Engineer: The target is a bacterial DUF7660 domain-containing protein: MEHKQHKLKTEMATKLRDALEQVSDERSFVEFLAHLATDWFTEAEIEATMPSSPYSSGVLGWENGSIGAFLEASCAWANASTKGLKYYTPSENPWRRAADILMAGKIYE

The starting minibinder is: QSEKEFESFPYSLQLIFITFYLKFDKYLDELKKSGGDPEESLENFLEDVYENLKDQFPEEEVEDFLELFFEELEEKIKQ

Predicted structure:
């Protein structure tokens, strides 16, 4: 059970990571969005049958557990990341920038 | 050259780095208002980051990530 869950976490993380790294246009952005949605629903399905501790993130790393929280986090991250960061400069490609914002919405709170 | 080390991480891990850095920045502002201990809070924060990452990335990558992340947060606290 724990071994199978670990393999699932690794596989989901790899799929989402690869999709994110490929985003450069509308097609690749939509592909990323589909992977992000699958990641959400996969965690929700696992949590419904084997709930995590209420004091930890979800099994796939989601810190935001509602549509509202996710959207709010994405917006807040977008505003916080516009300038002045040592290790990040917003992409001039709007598909790339949008993918960054949504990926951050998973974790930022 | 910490910038070159950072750029060697997969892009997804770079975004995660920035996102946790911004989370800590907000937390540090709140901690200063309440008079909390930044160094103790850093340890707790790093444990939370490790728990988030440990099953998503290879252990060696997580260790390299946290080493750089710790250095950056320590510098942040000293500012």
């Amino acid at each position: 059970m724990e071994h199978k869950q670990h393999k699932l976490k690794t596989e989901m993380a790899t799929k989402l990571r690869d999709a994110l790294e490929q985003v450069s246009d509308e097609r690749s952005f939509v592909e990323f969005l589909a992977h992000l949605a699958t990641d959400w629903f996969t965690e929700a399905e696992i949590e419904a049958t084997m709930p995590s501790s209420p004091y930890s993130s979800g099994v796939l790393g989601w810190e935001n557990g509602s549509i509202g929280a996710f959207l709010e986090a994405s917006c807040a991250w977008a505003n916080a990341s516009t300038k002045g960061l040592k290790y990040y400069t917003p992409s001039e490609n709007p598909w790339r920038r949008a993918a960054d914002i949504l990926m951050a919405g998973k974790i930022y709170e | 050259q910490s910038e070159k080390e950072f750029e060697s991480f997969p892009y997804s891990l770079q975004l995660i780095f920035i996102t946790f850095y911004l989370k800590f920045d907000k937390y540090l502002d709140e901690l200063k208002k309440s008079g909390g201990d930044p160094e103790e809070s850093l340890e707790n924060f790093l444990e939370d980051v490790y728990e988030n990452l440990k099953d998503q990335f290879p252990e060696e990558e997580v260790e390299d990530f946290l080493e750089l992340f710790f250095e950056e947060l320590e510098e942040k606290i000293k500012q």

Analyst: All structures and binding outcomes here are computed predictions, not measurements.

Engineer: The first round makes I16V and I18L in the binder's second helix. What happens?

Analyst: I16 rests against the target's I107, and I18 against its Y87 and Y88. Predicted binding is greatly reduced, with no reliable placement of the binder. Even conservative swaps may upset the fit here, though either could be responsible.

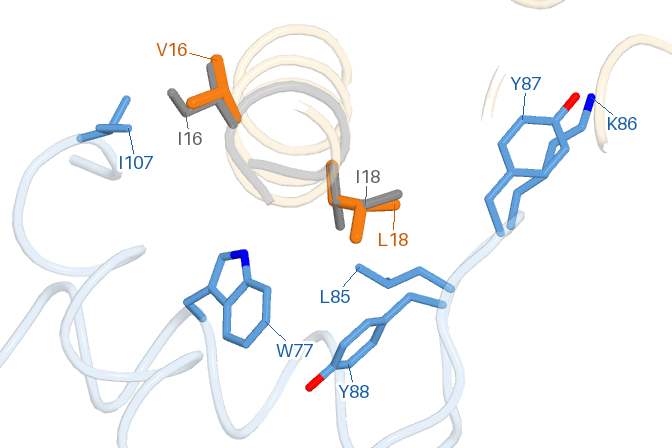
I18L and I16V near target Y87, Y88 and I107, with old side chains gray, new ones orange and target residues blue. Here and below, any dashes link polar atoms that lie close in one sampled model; the description keeps to bonds found in a majority of the models.

Engineer: What about N52Q and Q56E in the third helix?

Analyst: N52 hydrogen-bonds to target E63, and Q56 touches target A13. The pair comes out ahead in the prediction and becomes the reference. Q52 only grazes the target's K9 and E63, while E56 meets its K9 and A13 and uses its own backbone to hydrogen-bond to R17. A negative charge plausibly suits that lysine and arginine.

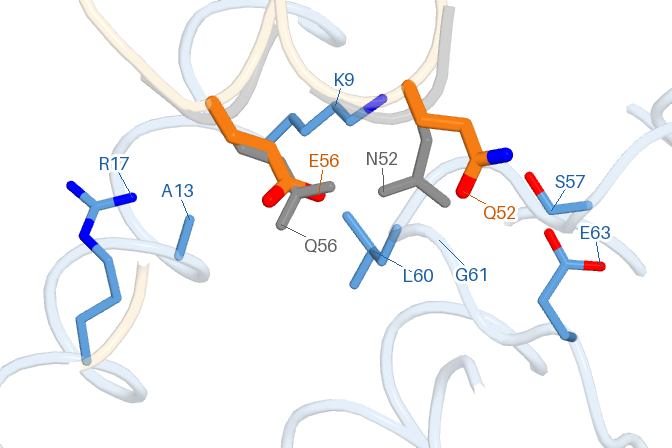
Q56E and N52Q beside target K9, A13, R17 and E63.

Engineer: On that reference, how do L15Y, K26W and Q52Y fare?

Analyst: L15 sits against the target's W77, D100 and M103, K26 hydrogen-bonds to its E109 backbone, and Q52 makes only light contact. Predicted affinity decreases sharply. Y15 adds target L20 and hydrogen bonds to the D100 and A104 backbones, but W26 and Y52 find no stable partner. Binder Y11 and K23 also lose hydrogen bonds, so the bulkier rings may disturb their neighbors.

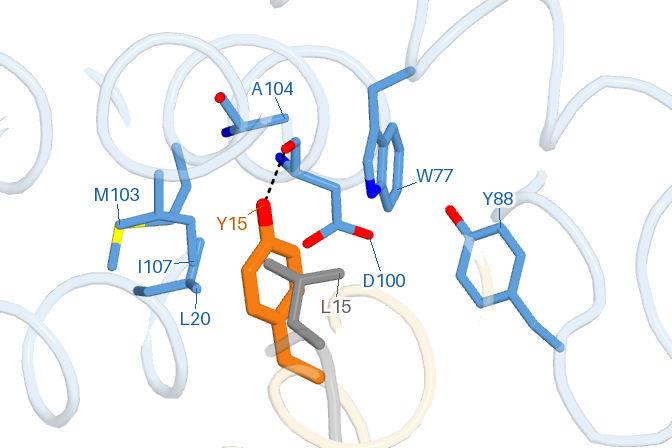
L15Y among target L20, W77, D100, M103 and A104.

Engineer: And L15V with T19F?

Analyst: Both L15 and T19 touch target W77. T19 also hydrogen-bonds to it and contacts the target's I107 and Y108. This design falls far behind in the prediction, without a dependable binding position. Phenylalanine cannot make that bond and may crowd the site, while valine may reach too little of it.

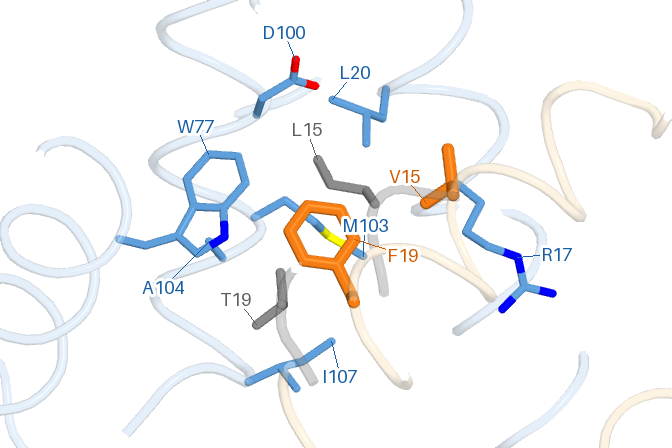
T19F and L15V near target W77, M103 and I107.

Engineer: What do E3R, Y21F and L22A do?

Analyst: E3, in the first helix, touches target Y87, and Y21 touches target L85. L22 lies against the target's W77, A80, L85 and Y108. Predicted binding is much reduced, and the complex is uncertain. Alanine probably leaves that hydrophobic patch underfilled, although the other changes may contribute.

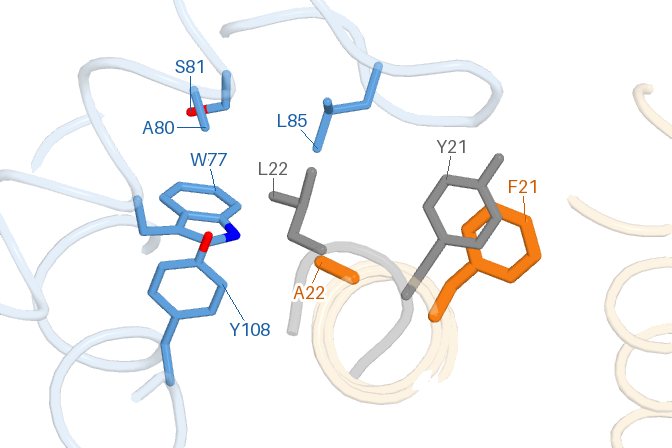
L22A and Y21F by target W77, A80, L85 and Y108.

Engineer: Suppose the round is S2G with E56H.

Analyst: S2 brushes target Y87, and E56 lies by the target's K9, A13 and R17. Predicted affinity decreases. G2 still brushes Y87, while H56 touches target K9 and L60 but loses A13 and the R17 bond. Removing the negative charge may matter, as may glycine loosening the first helix.

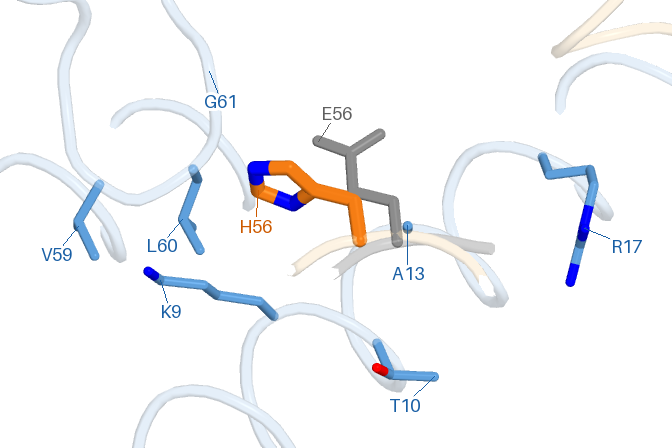
E56H near target K9, A13, R17 and L60.

Engineer: How about F6M, P10E and F57S?

Analyst: F6 leans on target Y87. Among the loop residues, P10 skims target E21 and F57 lies against target R17. The design comes out well behind in the prediction. M6 keeps its contact, S57 hydrogen-bonds to R17, and some contacts appear elsewhere, but E10 puts a negative charge beside E21. That repulsion and the loss of two aromatic rings could outweigh the gains.

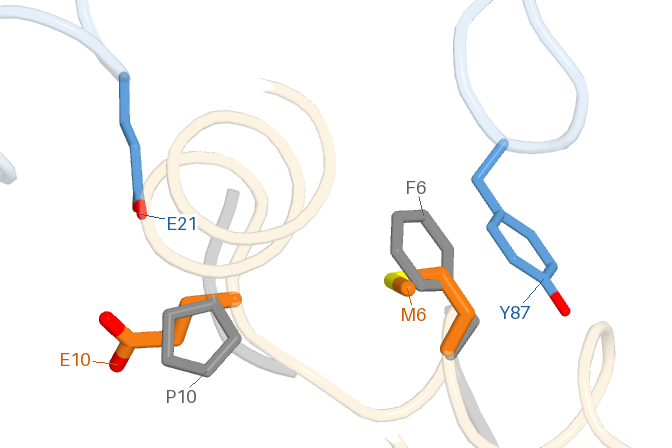
F6M and P10E with target Y87 and E21.

Engineer: What follows from L15M and E56P?

Analyst: L15 contacts the target's W77, D100 and M103, and E56 its K9, A13 and R17. There is a large decrease in predicted affinity. M15 trades target M103 for Y88, and P56 retains only A13. Proline removes the charge and may distort the third helix.

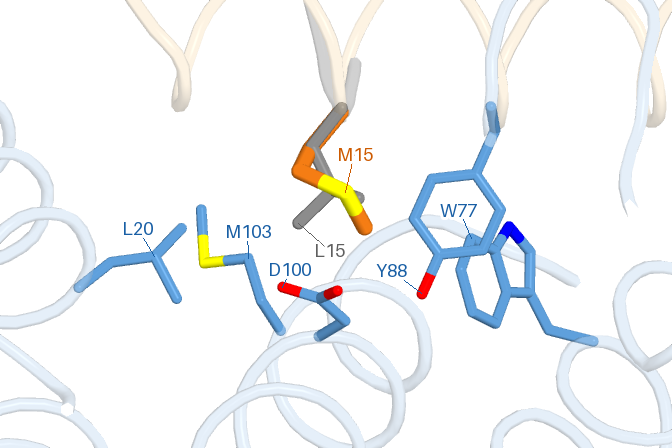
L15M among target W77, Y88, D100 and M103.

Engineer: Take Y11L, E56L and E72K together.

Analyst: Y11 lies against the target's L20, E21, R96 and D100, with hydrogen bonds to E21 and D100. E56 adjoins target K9. E72, in the fourth helix, forms a salt bridge with target K86 and a hydrogen bond with Y87. Predicted binding is heavily reduced. L11 loses R96 and D100, L56 touches K9 and L60, and K72 merely rests on Y87. The lost polar bonds probably hurt, as may placing lysine near K86.

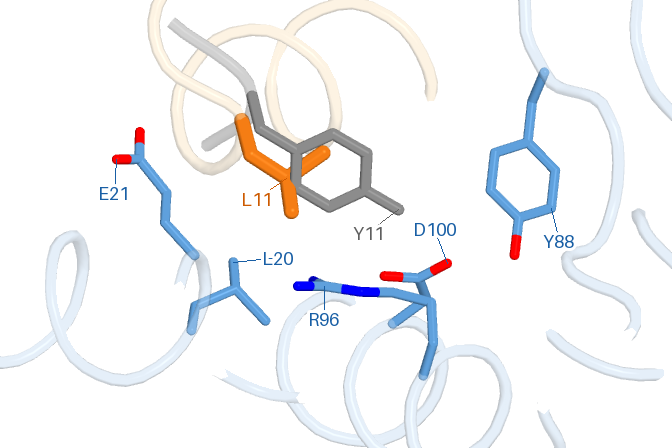
Y11L beside target L20, E21, R96 and D100.

Engineer: And K26F with E72D?

Analyst: K26 bonds to the target's E109 backbone, and E72 to its K86 and Y87. The pair ends far behind in the prediction, with no trustworthy arrangement of the chains. Phenylalanine cannot replace lysine's hydrogen bond, and aspartate keeps the charge but may be too short.

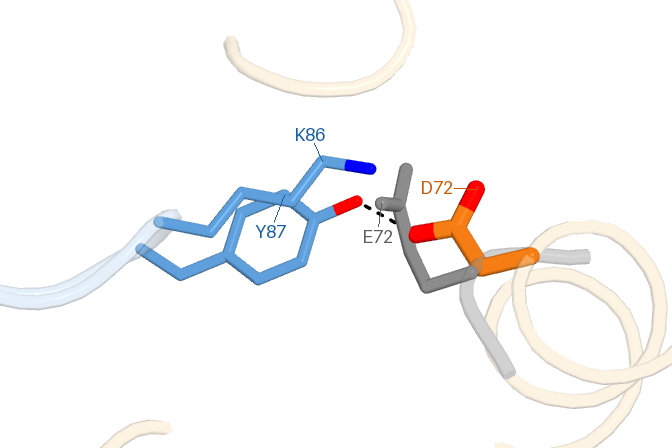
E72D near target K86 and Y87.

Engineer: Where do Q52R and K54P lead?

Analyst: Both sit in the third helix, Q52 grazing the target's K9 and E63, and K54 its H6. Predicted affinity decreases. R52 gains a salt bridge with E63 and P54 brushes target A13, but binder D55 and E56 stop resting against K9, and K23 loses a hydrogen bond. Proline may bend the helix, masking any benefit from arginine.

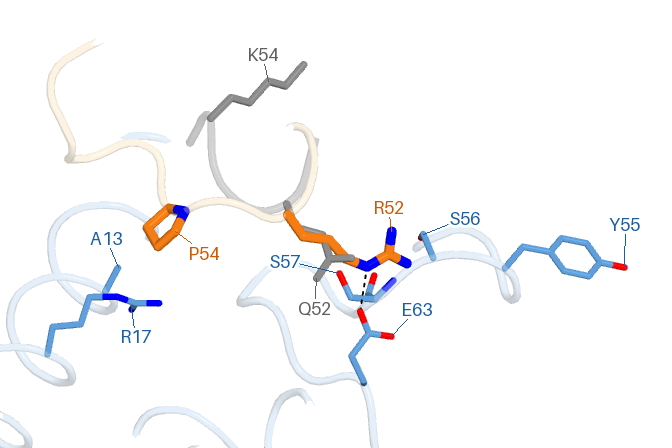
Q52R and K54P near target A13, R17 and E63.

Engineer: What about F17M, F20V and K23P?

Analyst: F17 touches target Y87, and F20 skims target I107. K23 hydrogen-bonds to the I107 backbone, lies against the target's Y108 and forms a salt bridge with its E109. Predicted binding is drastically reduced, and the binder's position is unresolved. Proline removes those bonds and probably disrupts the main binding helix.

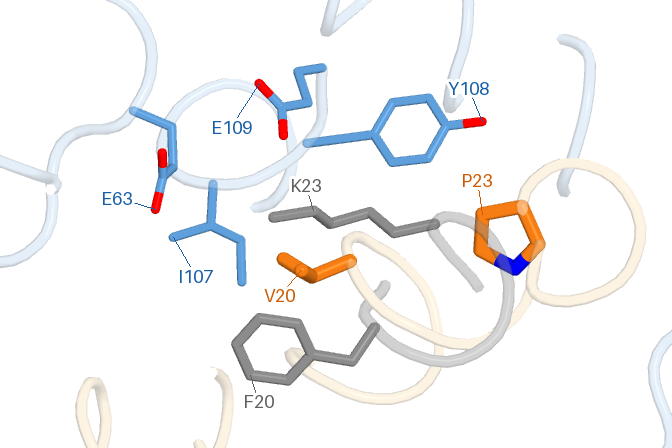
K23P and F20V, laid onto the earlier design's pose, by target I107, Y108 and E109.

Engineer: How do K23I and E56Q compare with the reference?

Analyst: K23 engages the target's I107, Y108 and E109, and E56 its K9, A13 and R17. They come out behind in the prediction. I23 keeps only Y108, and Q56 only A13. Binder E75 gains a salt bridge with target K86, apparently too little to offset removing two complementary charges.

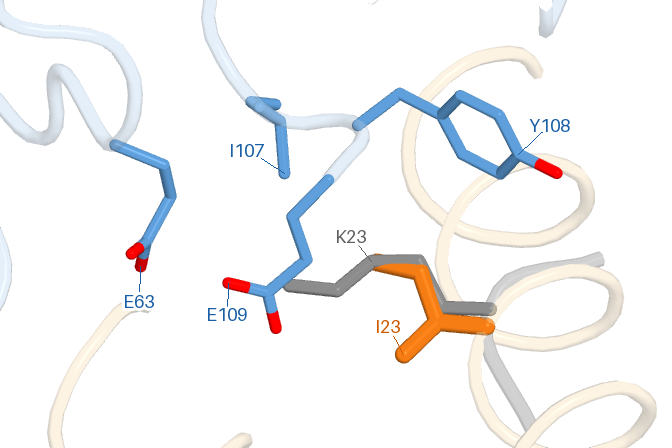
K23I beside target I107, Y108 and E109.

Engineer: And F17I with K23L?

Analyst: F17 meets target Y87, while K23 pairs with target E109 and bonds to the I107 backbone. Predicted affinity decreases steeply, leaving no credible binding geometry. Leucine can form neither bond, and isoleucine may fit Y87 less well than a ring does.

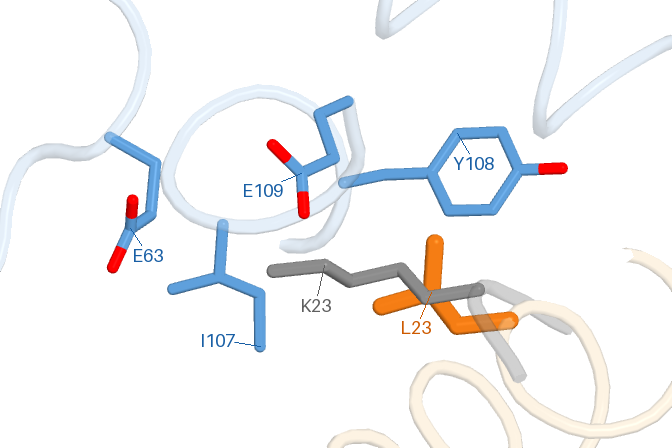
K23L near target E63, I107 and E109.

Engineer: Consider Y11L, L22V and K54R.

Analyst: Y11 reaches the target's R96 and D100, L22 covers its patch around W77, and K54 just brushes its H6. This combination trails far behind in the prediction and cannot be placed reliably. Shortening two well-connected side chains seems a likelier cause than the peripheral arginine.

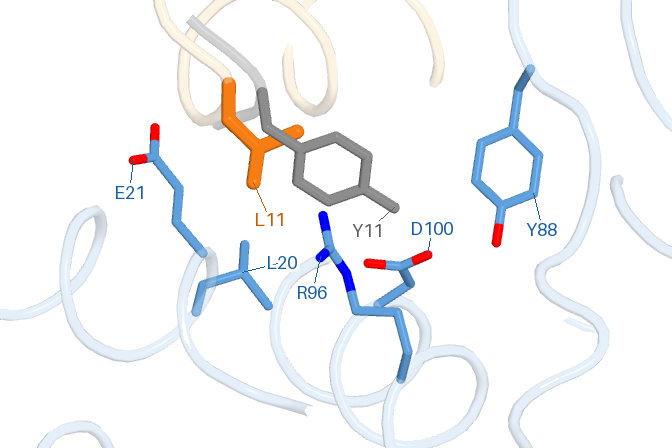
Y11L among target L20, E21, R96 and D100.

Engineer: What happens with F20Y, K23R and D48H?

Analyst: F20 skims target I107, K23 binds the target's I107 to E109 stretch, and D48, in the third helix, has no consistent partner. Predicted binding is improved, making this the reference. Y20 rests more fully on I107. R23 preserves lysine's contacts and adds a salt bridge with target E63, to which H48 also hydrogen-bonds. Replacing an acid and extending a positive side chain plausibly suits this acidic area, though no change is tested alone.

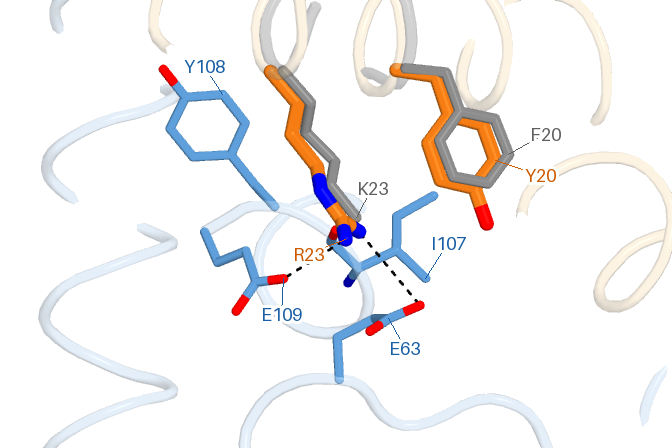
K23R and F20Y with target E63, I107, Y108 and E109.

Engineer: From there, what do F6L, F17L and Y20V do?

Analyst: F6 and F17 both contact target Y87, and Y20 contacts target I107. Predicted binding is greatly reduced, with no convincing complex. Smaller aliphatic side chains may cover these surfaces poorly or weaken the binder's own core.

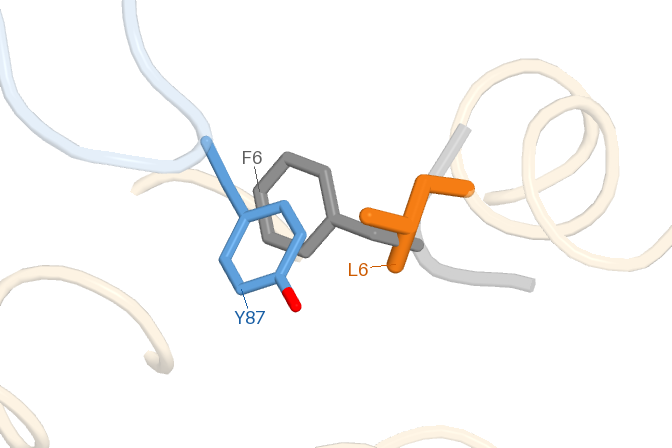
F6L beside target Y87.

Engineer: How about Q1S, E5V and D25I?

Analyst: Q1 at the chain's start, E5 in the first helix and D25 in the second all lack lasting target contacts. Predicted affinity increases, and this becomes the reference. The replacements make no lasting contacts either, and binder S2 loses a hydrogen bond to target Y87, so contacts do not explain the gain.

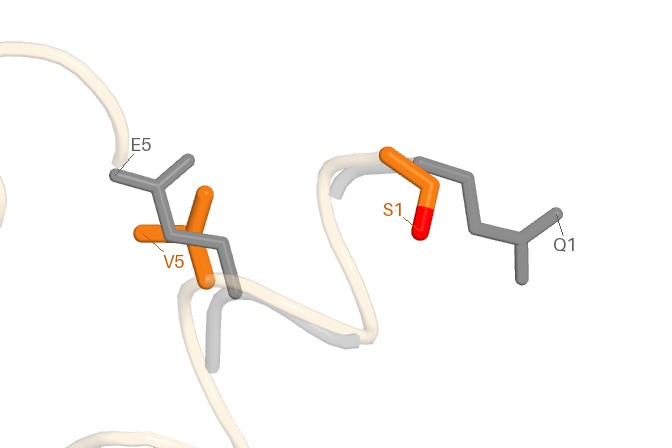
Q1S and E5V, with no target residue close enough to draw.

Engineer: And P10W, Y11V and L15F?

Analyst: P10 grazes target E21, Y11 bonds to the target's E21 and D100, and L15 sits against its W77, D100 and M103. The design lands far behind in the prediction, its placement uncertain. Valine lacks tyrosine's reach and hydroxyl, and the new rings may crowd the site.

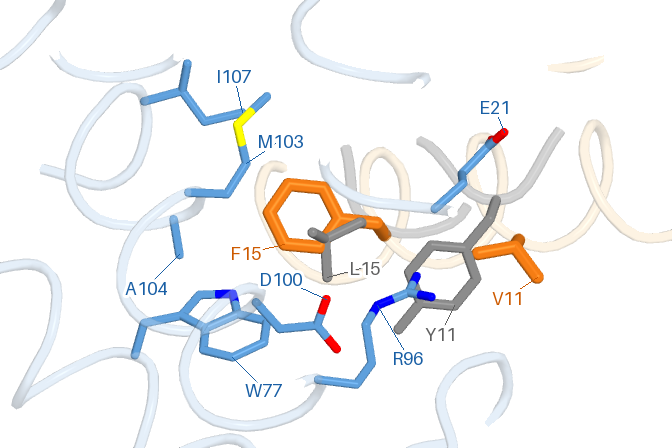
L15F and Y11V near target E21, W77, D100 and M103.

Engineer: Which design is best overall?

Analyst: The one carrying N52Q, Q56E, F20Y, K23R, D48H, Q1S, E5V and D25I. It is far ahead of the start in the prediction, with a confidently modelled interface: SSEKVFESFPYSLQLIFITYYLRFIKYLDELKKSGGDPEESLENFLEHVYEQLKDEFPEEEVEDFLELFFEELEEKIKQ

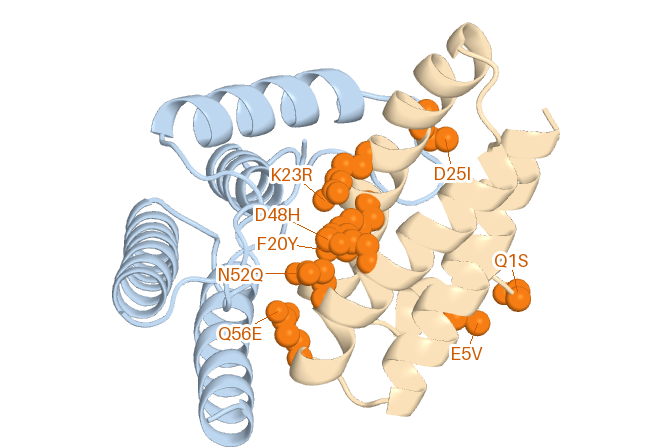
The final complex, with the target pale blue, the binder pale orange and side chains that differ from the start as orange spheres.

Engineer: What does this target want from a binder?

Analyst: The predictions favor an intact second helix, with binder L15, I16, I18 and L22 covering the target's hydrophobic surface around W77, L85, M103 and I107. Binder Y11 and T19 add hydrogen bonds to target D100 and W77. Aromatic rings are favored at binder positions 6 and 17, against target Y87, and at 20, against I107.

Around that core, they favor complementary polar groups: binder R23 for target E63 and E109, H48 for E63, D55 and E56 near target K9, and E72 for target K86 and Y87. They disfavor resizing the core side chains, putting proline in the contacting helices, removing those charges or placing like charges together. Because every round combines changes, these preferences remain inferences for any single position.